The target is flagellin from Alphaproteobacteria, possibly a single domain of it.

Target sequence: MLLHRDPSEAYRRVDFDARVRGADSRQLVDLCLEQLAGSLGRAIYADSHRDNGAKSAALTRSVAALTALELGVDRSNPTGPALLQLYQSARASILDSVLRFDAPRLEQIRQDFIEIRQALLSGSSN

Starting nanobody, numbered sequentially along the chain: QVQLVETGGGLVQPGGSLRLSCTASGFSSRLLAVTWYRQAPGKQRELVAVITMSGGLANYTDSVRGRFTISRDNTKNMVYLQMNSLKPEDTAVYYCNVLNTESWGQGTQVTVSS

Folding the sequences together gives this model.
């Protein structure tokens, strides 16, 4: 890491921070859903390669993404409470996998959030 | 838009059971997350249960947890709400809806009374 003093890497880090600060609530939800699906995929991959460190880090990132999603729920419409219930259910399942990893179940959850993300991006706006 | 039709309501005594069905028609490949809501007279519509497309995630409002079970059969584009140990407080019109849509069906009346 310290040997890679690449100016474009510093620029990318600053650019990412600016995009997060500039994103509206729908863009933030989209970013968090992408992170959730990606980190679940990384956890499943790490488990299949018996990489417990990467698996633990990925599961931690999944929970962090869910925490951000839960905090950002818009409760002023019916979609918000439904999403909150799904996020809470997903959190419970991910925490169970910390104790007893269940790759098929996490893959199922990962696919569900990919579909939810697509529905929120392409469907009705609320 | 998916068209959703609720069936299975009726009159039942306290402690009884009912199974509601939510039938999807039209664009069946778009049946994503399905939510059951209910609305009692003079009250606002409230969430009852939600289930994802795969059935991998399901959750319930606290007042029905342990008594109601939501499930789905994607080969038939159907979602079910099994309601056990019914109480008078469960009396309402029940609606199913697809996540992130504004269209509502007619609903199905559930009445729990002795």
């Amino acid at each position: 890491m310290l040997l890679h003093r690449d100016p474009s890497e510093a620029y990318r880090r600053v650019d990412f921070d600016a995009r997060v600060r500039g994103a509206d609530s729908r863009q933030l939800v989209d970013l968090c859903l992408e992170q959730l699906a990606g980190s679940l995929g990384r956890a499943i991959y790490a488990d299949s390669h018996r990489d417990n460190g990467a698996k633990s880090a990925a599961l931690t990132r999944s929970v962090a993404a869910l925490t951000a999603l839960e905090l950002g729920v818009d409760r002023s419409n019916p979609t918000g409470p439904a999403l909150l219930q799904l996020y809470q259910s997903a959190r419970a399942s991910i925490l169970d996998s910390v104790l007893r990893f269940d790759a098929p179940r996490l893959e199922q959850i990962r696919q569900d959030f990919i579909e939810i993300r697509q529905a929120l991006l392409s469907g009705s706006s609320n | 838009q998916v068209q959703l039709v609720e069936t299975g309501g009726g009159l039942v005594q306290p402690g009884g059971s009912l199974r509601l069905s939510c039938t999807a028609s039209g664009f069946s490949s778009r049946l994503l997350a399905v939510t059951w809501y209910r609305q009692a007279p003079g009250k606002q519509r409230e969430l009852v249960a939600v289930i994802t497309m795969s059935g991998g995630l399901a959750n319930y409002t606290d007042s029905v947890r342990g008594r109601f079970t939501i499930s789905r059969d994607n080969t038939k584009n159907m979602v079910y709400l099994q309601m056990n140990s019914l109480k008078p407080e469960d009396t309402a019109v029940y609606y199913c809806n697809v996540l992130n849509t504004e269209s509502w069906g007619q609903g199905t009346q559930v009445t729990v009374s002795s």

None of these binders has been made or tested; their structures and binding effects are all computed predictions.

## Mutant 1: G56S

One change is made to the binder's CDR2 loop: G56S. The predicted outcome for binding is an improvement, and this mutant becomes the current lead. Like glycine, Ser56 hydrogen-bonds through its backbone to the target's Arg105, but it also leans against Gln108. That added contact may outweigh the loss of a backbone bond from binder Ser54 to the same glutamine.

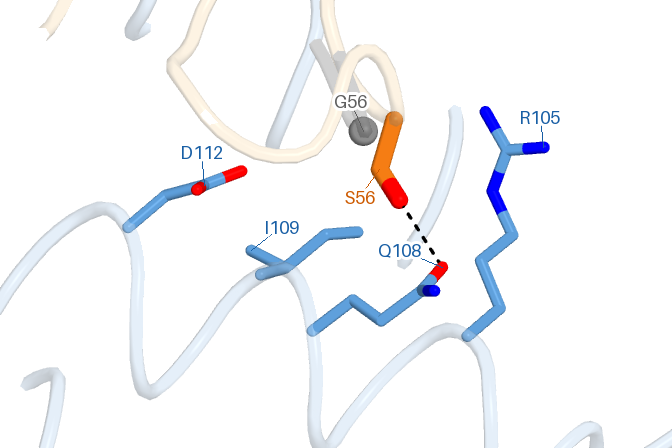
G56S, with the old residue in gray, the new in orange, and target Arg105, Gln108, Ile109 and Asp112 in blue. Throughout, dashed lines are the polar contacts of just the one model drawn; the text follows the consensus of the predictions, so the two can differ.

## Mutant 2: N100L

All told, the N100L mutant is predicted to bind about as well as the current lead, which stays. In CDR3, Asn100 hydrogen-bonds to the backbone of target Ala119 and touches Leu120. Leucine gives up the bond but lies against Thr79, Ala119 and Leu120, while binder Leu99 loses contact with target Ile116. Nonpolar contact apparently makes up for the losses.

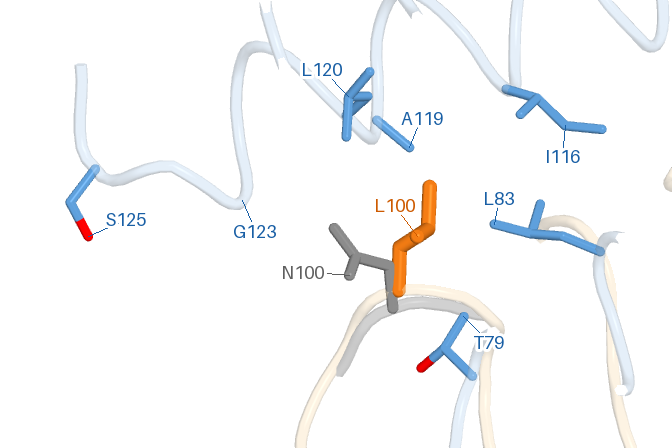
N100L beside target Thr79, Ala119 and Leu120.

## Mutant 3: L99Y

In the calculations, L99Y weakens binding, so it is dropped. Leucine and tyrosine at this CDR3 position both reach target Thr79, Leu83 and Ile116. Elsewhere, binder Tyr37 no longer rests against target Pro78, nor Asn100 against Leu120. The larger, rigid ring may fit this mostly nonpolar patch only by displacing its neighbors.

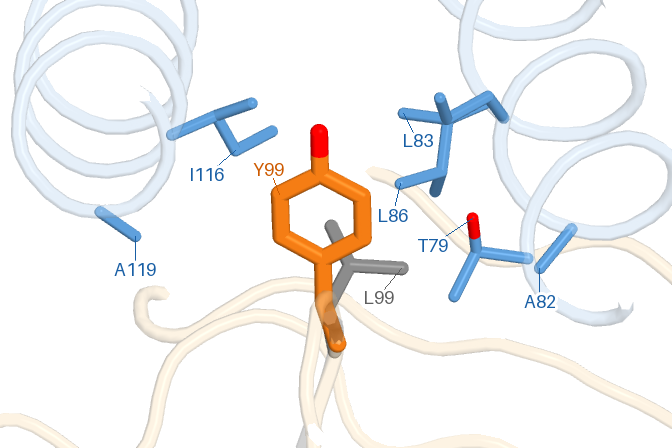
L99Y among target Thr79, Leu83 and Ile116.

## Mutant 4: T52A and A58S

The CDR2 pair T52A and A58S gives a predicted gain in affinity and becomes the current lead. Ala52 still touches target Asp112 but loses threonine's hydrogen bond to it and its contact with Leu86. Ser58 keeps the backbone bond to target Ser89, and binder Val50 now meets Gln85. These contacts do not readily explain the gain, and neither change can be credited alone.

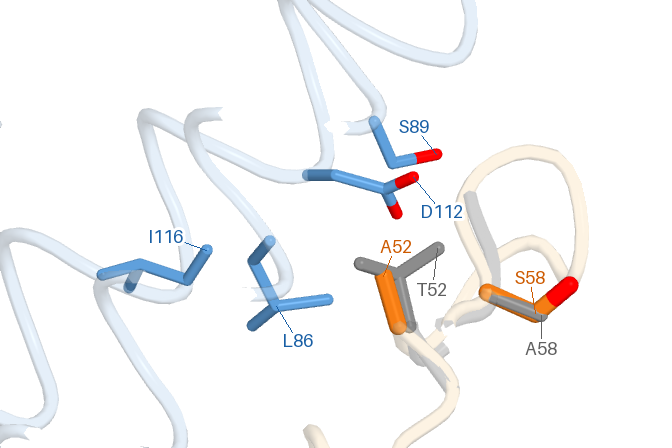
T52A and A58S with target Leu86, Ser89 and Asp112.

## Mutant 5: S54H and N59S

For S54H with N59S, predicted binding is much lower, and neither is kept. His54 retains the backbone bond to target Asp112 but loses serine's side-chain bond, and touches Gln111 instead of Gln108. Asn59, also in CDR2, hydrogen-bonds to both the side chain and backbone of target Gln85; the shorter serine keeps only the side-chain bond. Either lost bond could contribute.

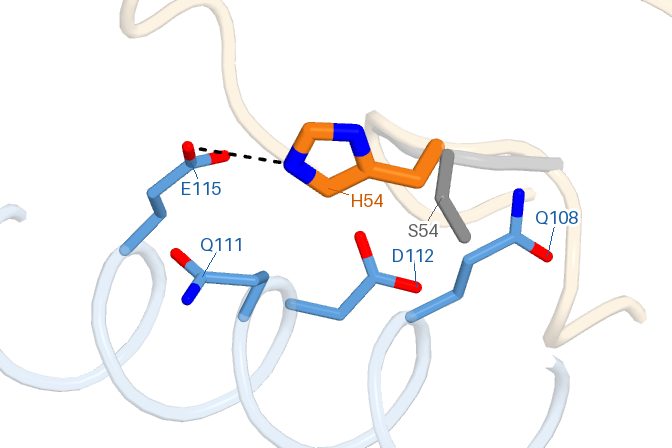
S54H near target Gln108, Gln111 and Asp112.

## Mutant 6: N59T and N100Y

N59T with N100Y: a far worse binder by prediction, so the current lead stands. Thr59 gains contact with target Ser89 but also misses the Gln85 backbone. Tyr100 exchanges hydrogen bonds to target Thr79 and Ala119 for surface contact, and binder Ser58 loses its bond to Ser89. Since leucine is tolerated at 100, suspicion falls on position 59, though tyrosine's bulk may also matter.

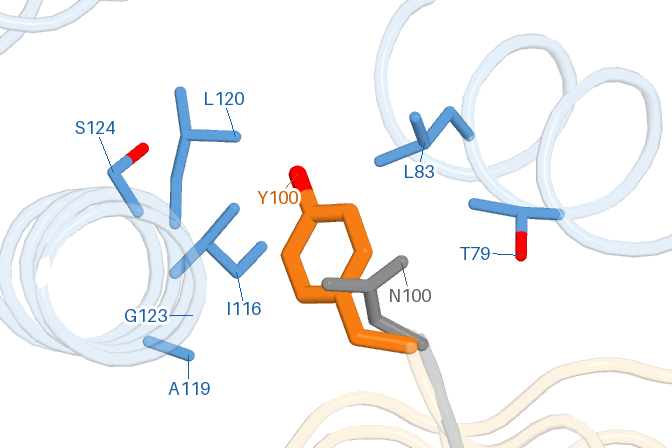
N100Y beside target Thr79, Ala119 and Leu120.

## Mutant 7: S56A

The binder receives the change S56A. The expected effect on binding is negligible, and Ser56 stays. Alanine preserves the backbone bond to target Arg105 and the contact with Gln108, losing only a hydrogen bond that serine makes to Asp112 in the current lead. Serine's advantage over glycine therefore probably does not depend on its hydroxyl.

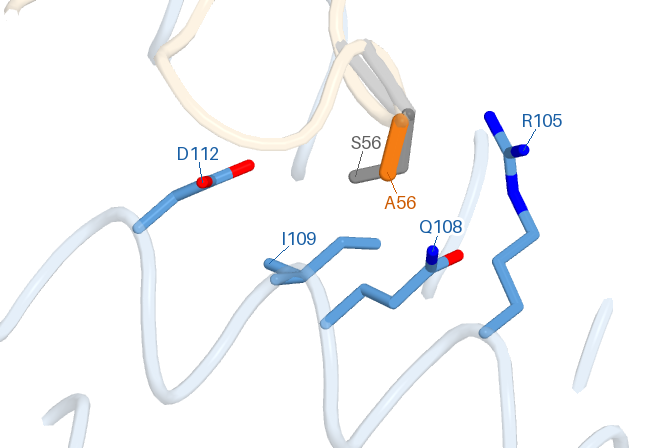
S56A with target Arg105, Gln108 and Asp112.

## Mutant 8: L32K, A52S and S54T

Taken together, L32K, A52S and S54T are predicted to bind the target more strongly, making this mutant the current lead. In CDR1, Leu32 only grazes target Glu115 and Ala119, whereas Lys32 lies against Glu115, although binder Arg30 loses its salt bridge there.

Ser52 adds a hydrogen bond to target Asp112, Thr54 keeps both of serine's bonds to it, and the backbone of binder Met53 supplies another. Hydroxyls and backbone amides suit a carboxylate, so this cluster plausibly helps, but no change is isolated.

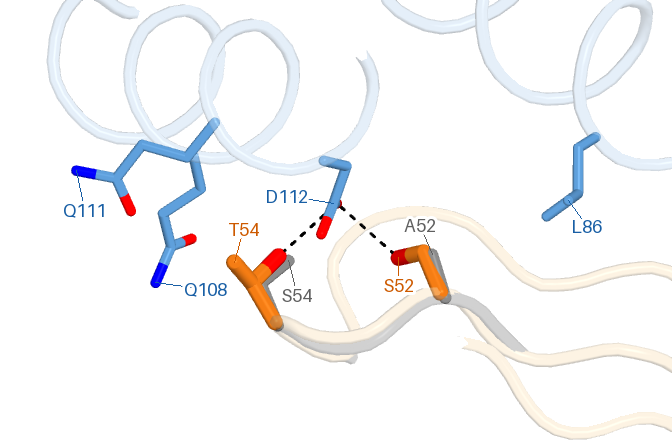
S54T and A52S with target Gln108, Gln111 and Asp112.

## Mutant 9: M53G, S56A and S58T

The models show M53G, S56A and S58T together leaving binding about the same, so none is adopted. Gly53 loses methionine's contact with target Glu115, and Ala56 touches Gln108 instead of hydrogen-bonding to it. Binder Arg30 regains its salt bridge, while Tyr37 leaves target Pro78. All three changed positions keep their backbone bonds, to target Asp112, Arg105 and Ser89 respectively, suggesting that these side chains are secondary.

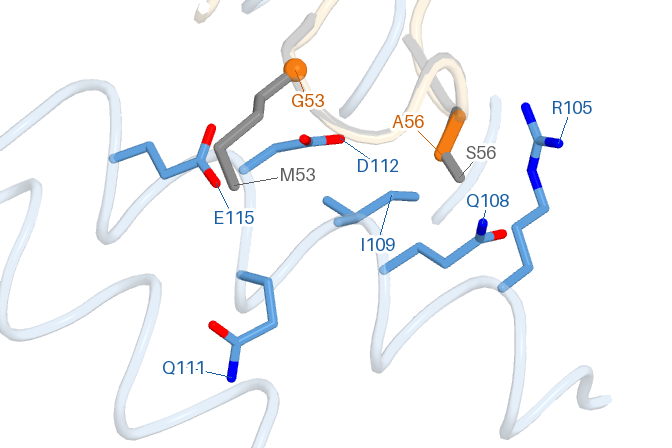
S56A and M53G near target Arg105, Gln108, Asp112 and Glu115.

## Mutant 10: S58Q

S58Q comes out as probably neutral for predicted affinity, and the current lead is unchanged. Serine and glutamine both hold target Ser89 through the binder's backbone. A contact that uses no side-chain atoms can plausibly accommodate residues of quite different lengths.

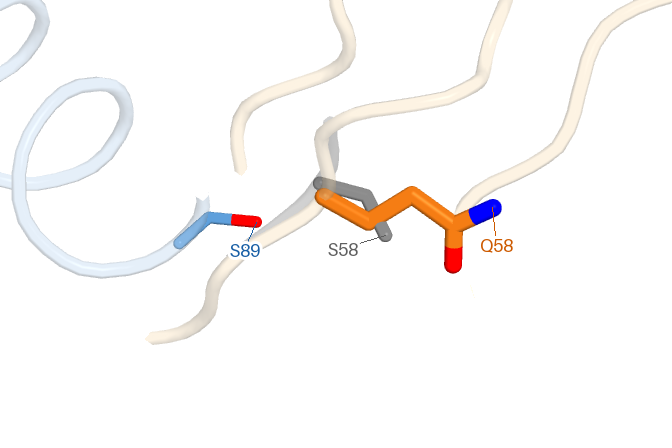
S58Q next to target Ser89.

## Mutant 11: N100Q

For N100Q, modelled binding holds steady, and Asn100 stays. Asparagine hydrogen-bonds to target Thr79 and the Ala119 backbone. Glutamine, one carbon longer, bonds to the Leu120 backbone instead and touches Gly123. This end of the target helix seems to offer interchangeable partners.

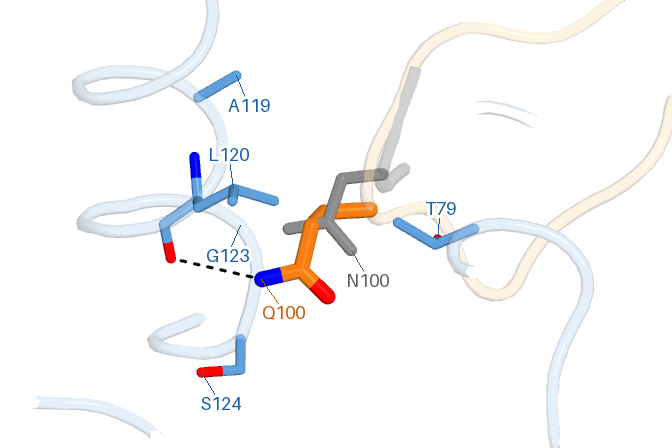
N100Q with target Thr79, Ala119, Leu120 and Gly123.

## Mutant 12: S56D and N100K

S56D with N100K: no appreciable change in predicted binding, and neither is carried forward. Asp56 touches target Gln108 but loses serine's hydrogen bonds to it and to Arg105. Lys100, like glutamine, bonds to the backbone of target Leu120, while binder Leu99 gains a backbone bond to Thr79. Both positions appear to accept a charge, although opposing effects could cancel.

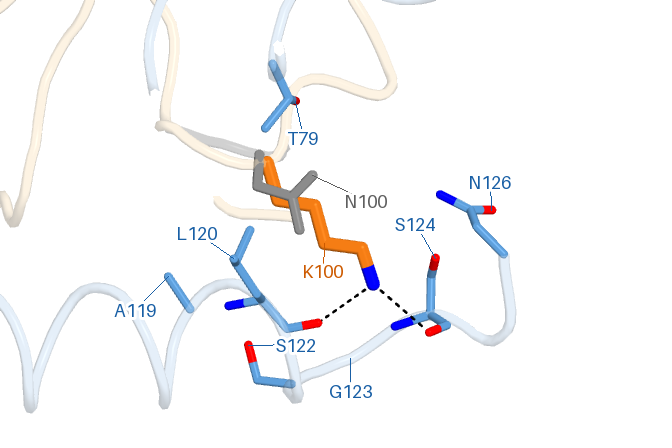
N100K near target Ala119, Leu120 and Gly123.

## Mutant 13: V50A, S56Y and L57H

Three changes are made to CDR2: V50A, S56Y and L57H. The predicted outcome is a steep decline, and all are discarded. Binder Leu57 nestles among target Leu86, Ser89, Ala90, Ile109 and Phe113. Histidine hydrogen-bonds to Ser89 but loses Leu86 and Phe113. Ala50 still touches target Leu86, and Tyr56 lies along Arg105 and Gln108. A polar ring in a largely hydrophobic pocket is a likely cause, though the other changes may contribute.

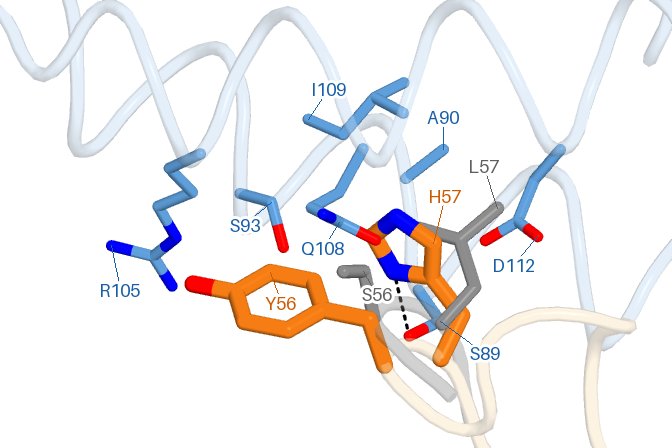
L57H and S56Y with target Ser89, Ala90, Arg105, Gln108 and Ile109.

## Mutant 14: L57M

Overall, the L57M mutant is expected to bind much like the current lead, so Leu57 stays. Methionine keeps all of leucine's target partners, including Leu86 and Phe113, and also reaches Asp112. A flexible, nonpolar chain of similar size apparently fills the pocket equally well.

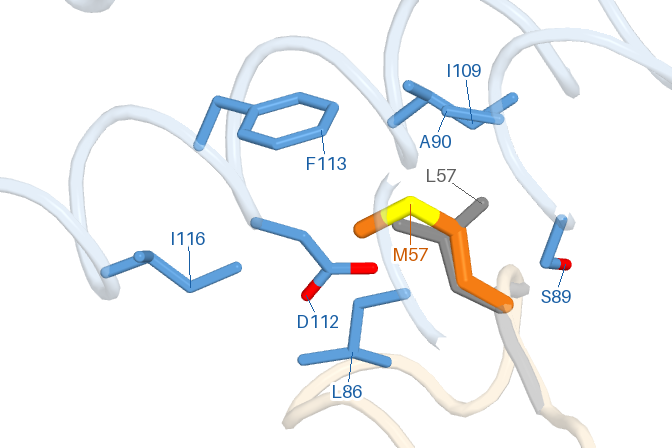
L57M among target Leu86, Ala90, Ile109, Asp112 and Phe113.

## Mutant 15: I51F, S56T and N100S

The calculations have I51F, S56T and N100S together weakening binding, and the mutant is set aside. In CDR2, Ile51 only brushes target Leu86, and phenylalanine makes no lasting target contact. Thr56 loses the backbone bond to target Arg105 but touches it, Gln108 and Ile109. Ser100 loses asparagine's hold on the target altogether. Serine may be too short there, or Phe51 may disturb the binder's own packing.

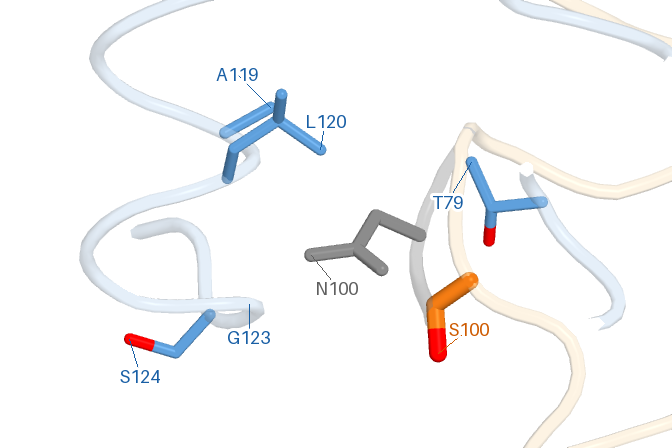
N100S near target Thr79, Ala119 and Leu120.

## Mutant 16: I51M and L57F

I51M with L57F shows a predicted loss of affinity and is not kept. Met51 makes as little contact with target Leu86 as isoleucine does. Phe57 reaches the same target residues as Met57, so its contacts alone do not explain the decline. Binder Tyr37, however, loses its hold on target Pro78. The rigid ring may shift the binder, or the change at 51 may be responsible.

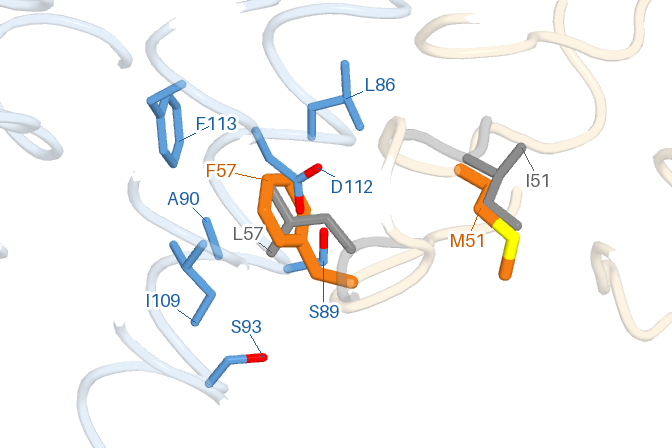
L57F and I51M with target Leu86, Ala90, Ile109 and Phe113.

## Mutant 17: A33L, L57A and N59Q

For A33L, L57A and N59Q together, computed binding is far lower, and the current lead remains. In CDR1, Leu33 reaches target Leu86, where alanine only skims Glu115. Ala57 largely vacates the hydrophobic pocket. Gln59 bonds to target Ser89 instead of Gln85, and binder Met53 loses its backbone bond to Asp112. The empty pocket and the lost Gln85 bonds are both plausible causes.

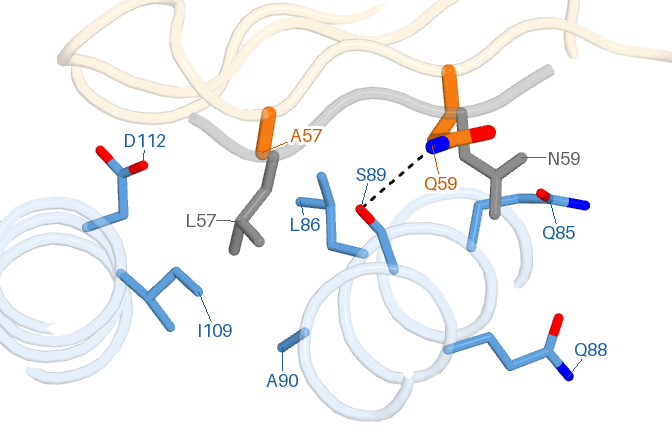
L57A and N59Q with target Gln85, Leu86, Ser89 and Ile109.

## Mutant 18: N100L

N100L, now on the current lead: again no real change in predicted binding, so Asn100 stays. Leucine trades asparagine's hydrogen bonds for contact with target Thr79, Leu83, Ala119 and Leu120, while binder Leu99 again loses Ile116. As in mutant 2, polar and nonpolar contacts seem to serve about equally here.

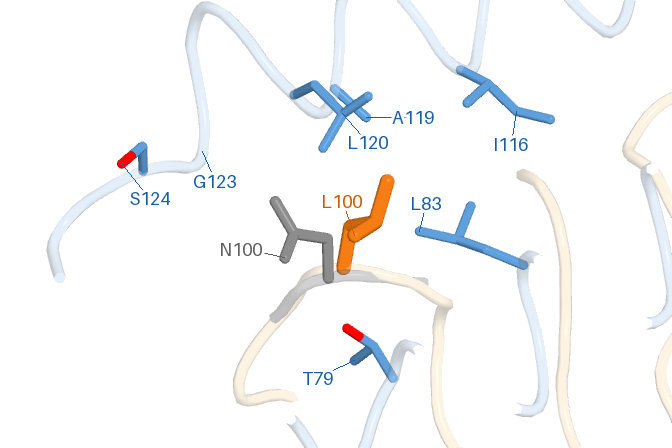
N100L among target Thr79, Leu83, Ala119 and Leu120.

## What the target wants

The best design is mutant 8, which differs from the start by L32K, T52S, S54T, G56S and A58S. It is predicted to bind far better than the starting nanobody, with a confidently modelled interface.

Final sequence: QVQLVETGGGLVQPGGSLRLSCTASGFSSRLKAVTWYRQAPGKQRELVAVISMTGSLSNYTDSVRGRFTISRDNTKNMVYLQMNSLKPEDTAVYYCNVLNTESWGQGTQVTVSS

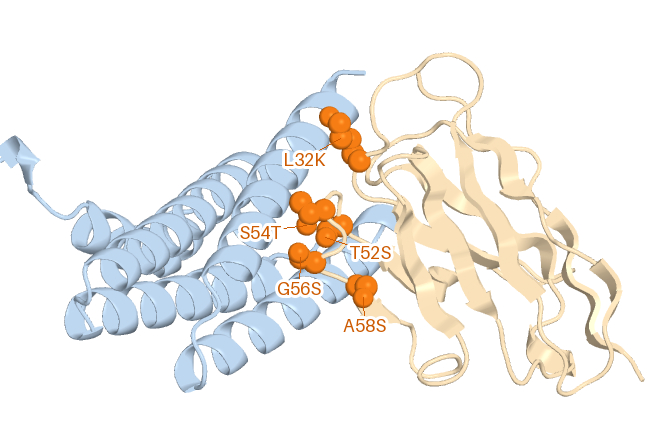
The final complex, with the target in pale blue, the binder in pale orange and the changed side chains as orange spheres.

The predictions favor a binder whose CDR2 carries the interface across the target's helices. Position 57 suits leucine or methionine, filling the pocket formed by target Leu86, Ala90, Ile109 and Phe113. Small hydroxyl residues at binder positions 52 and 54 surround target Asp112, and Asn59 holds both the side chain and backbone of target Gln85. Every mutant replacing Asn59 is predicted to bind far worse, although each carries other changes.

Around this center, the models favor leucine over tyrosine at binder position 99 and serine over glycine at 56, where alanine does as well as serine. Framework Tyr37 and Leu47 cover the target from Pro78 to Gln85, and Lys32 meets Glu115, though none is tested alone. Binder positions 53 and 58 bond through their backbones and appear permissive, while 100 accepts asparagine, glutamine, leucine and probably lysine.

The predictions argue against tyrosine at 99 and, less certainly because the changes come in groups, against rings or alanine at 57, histidine at 54, and replacing Ile51 or Asn59.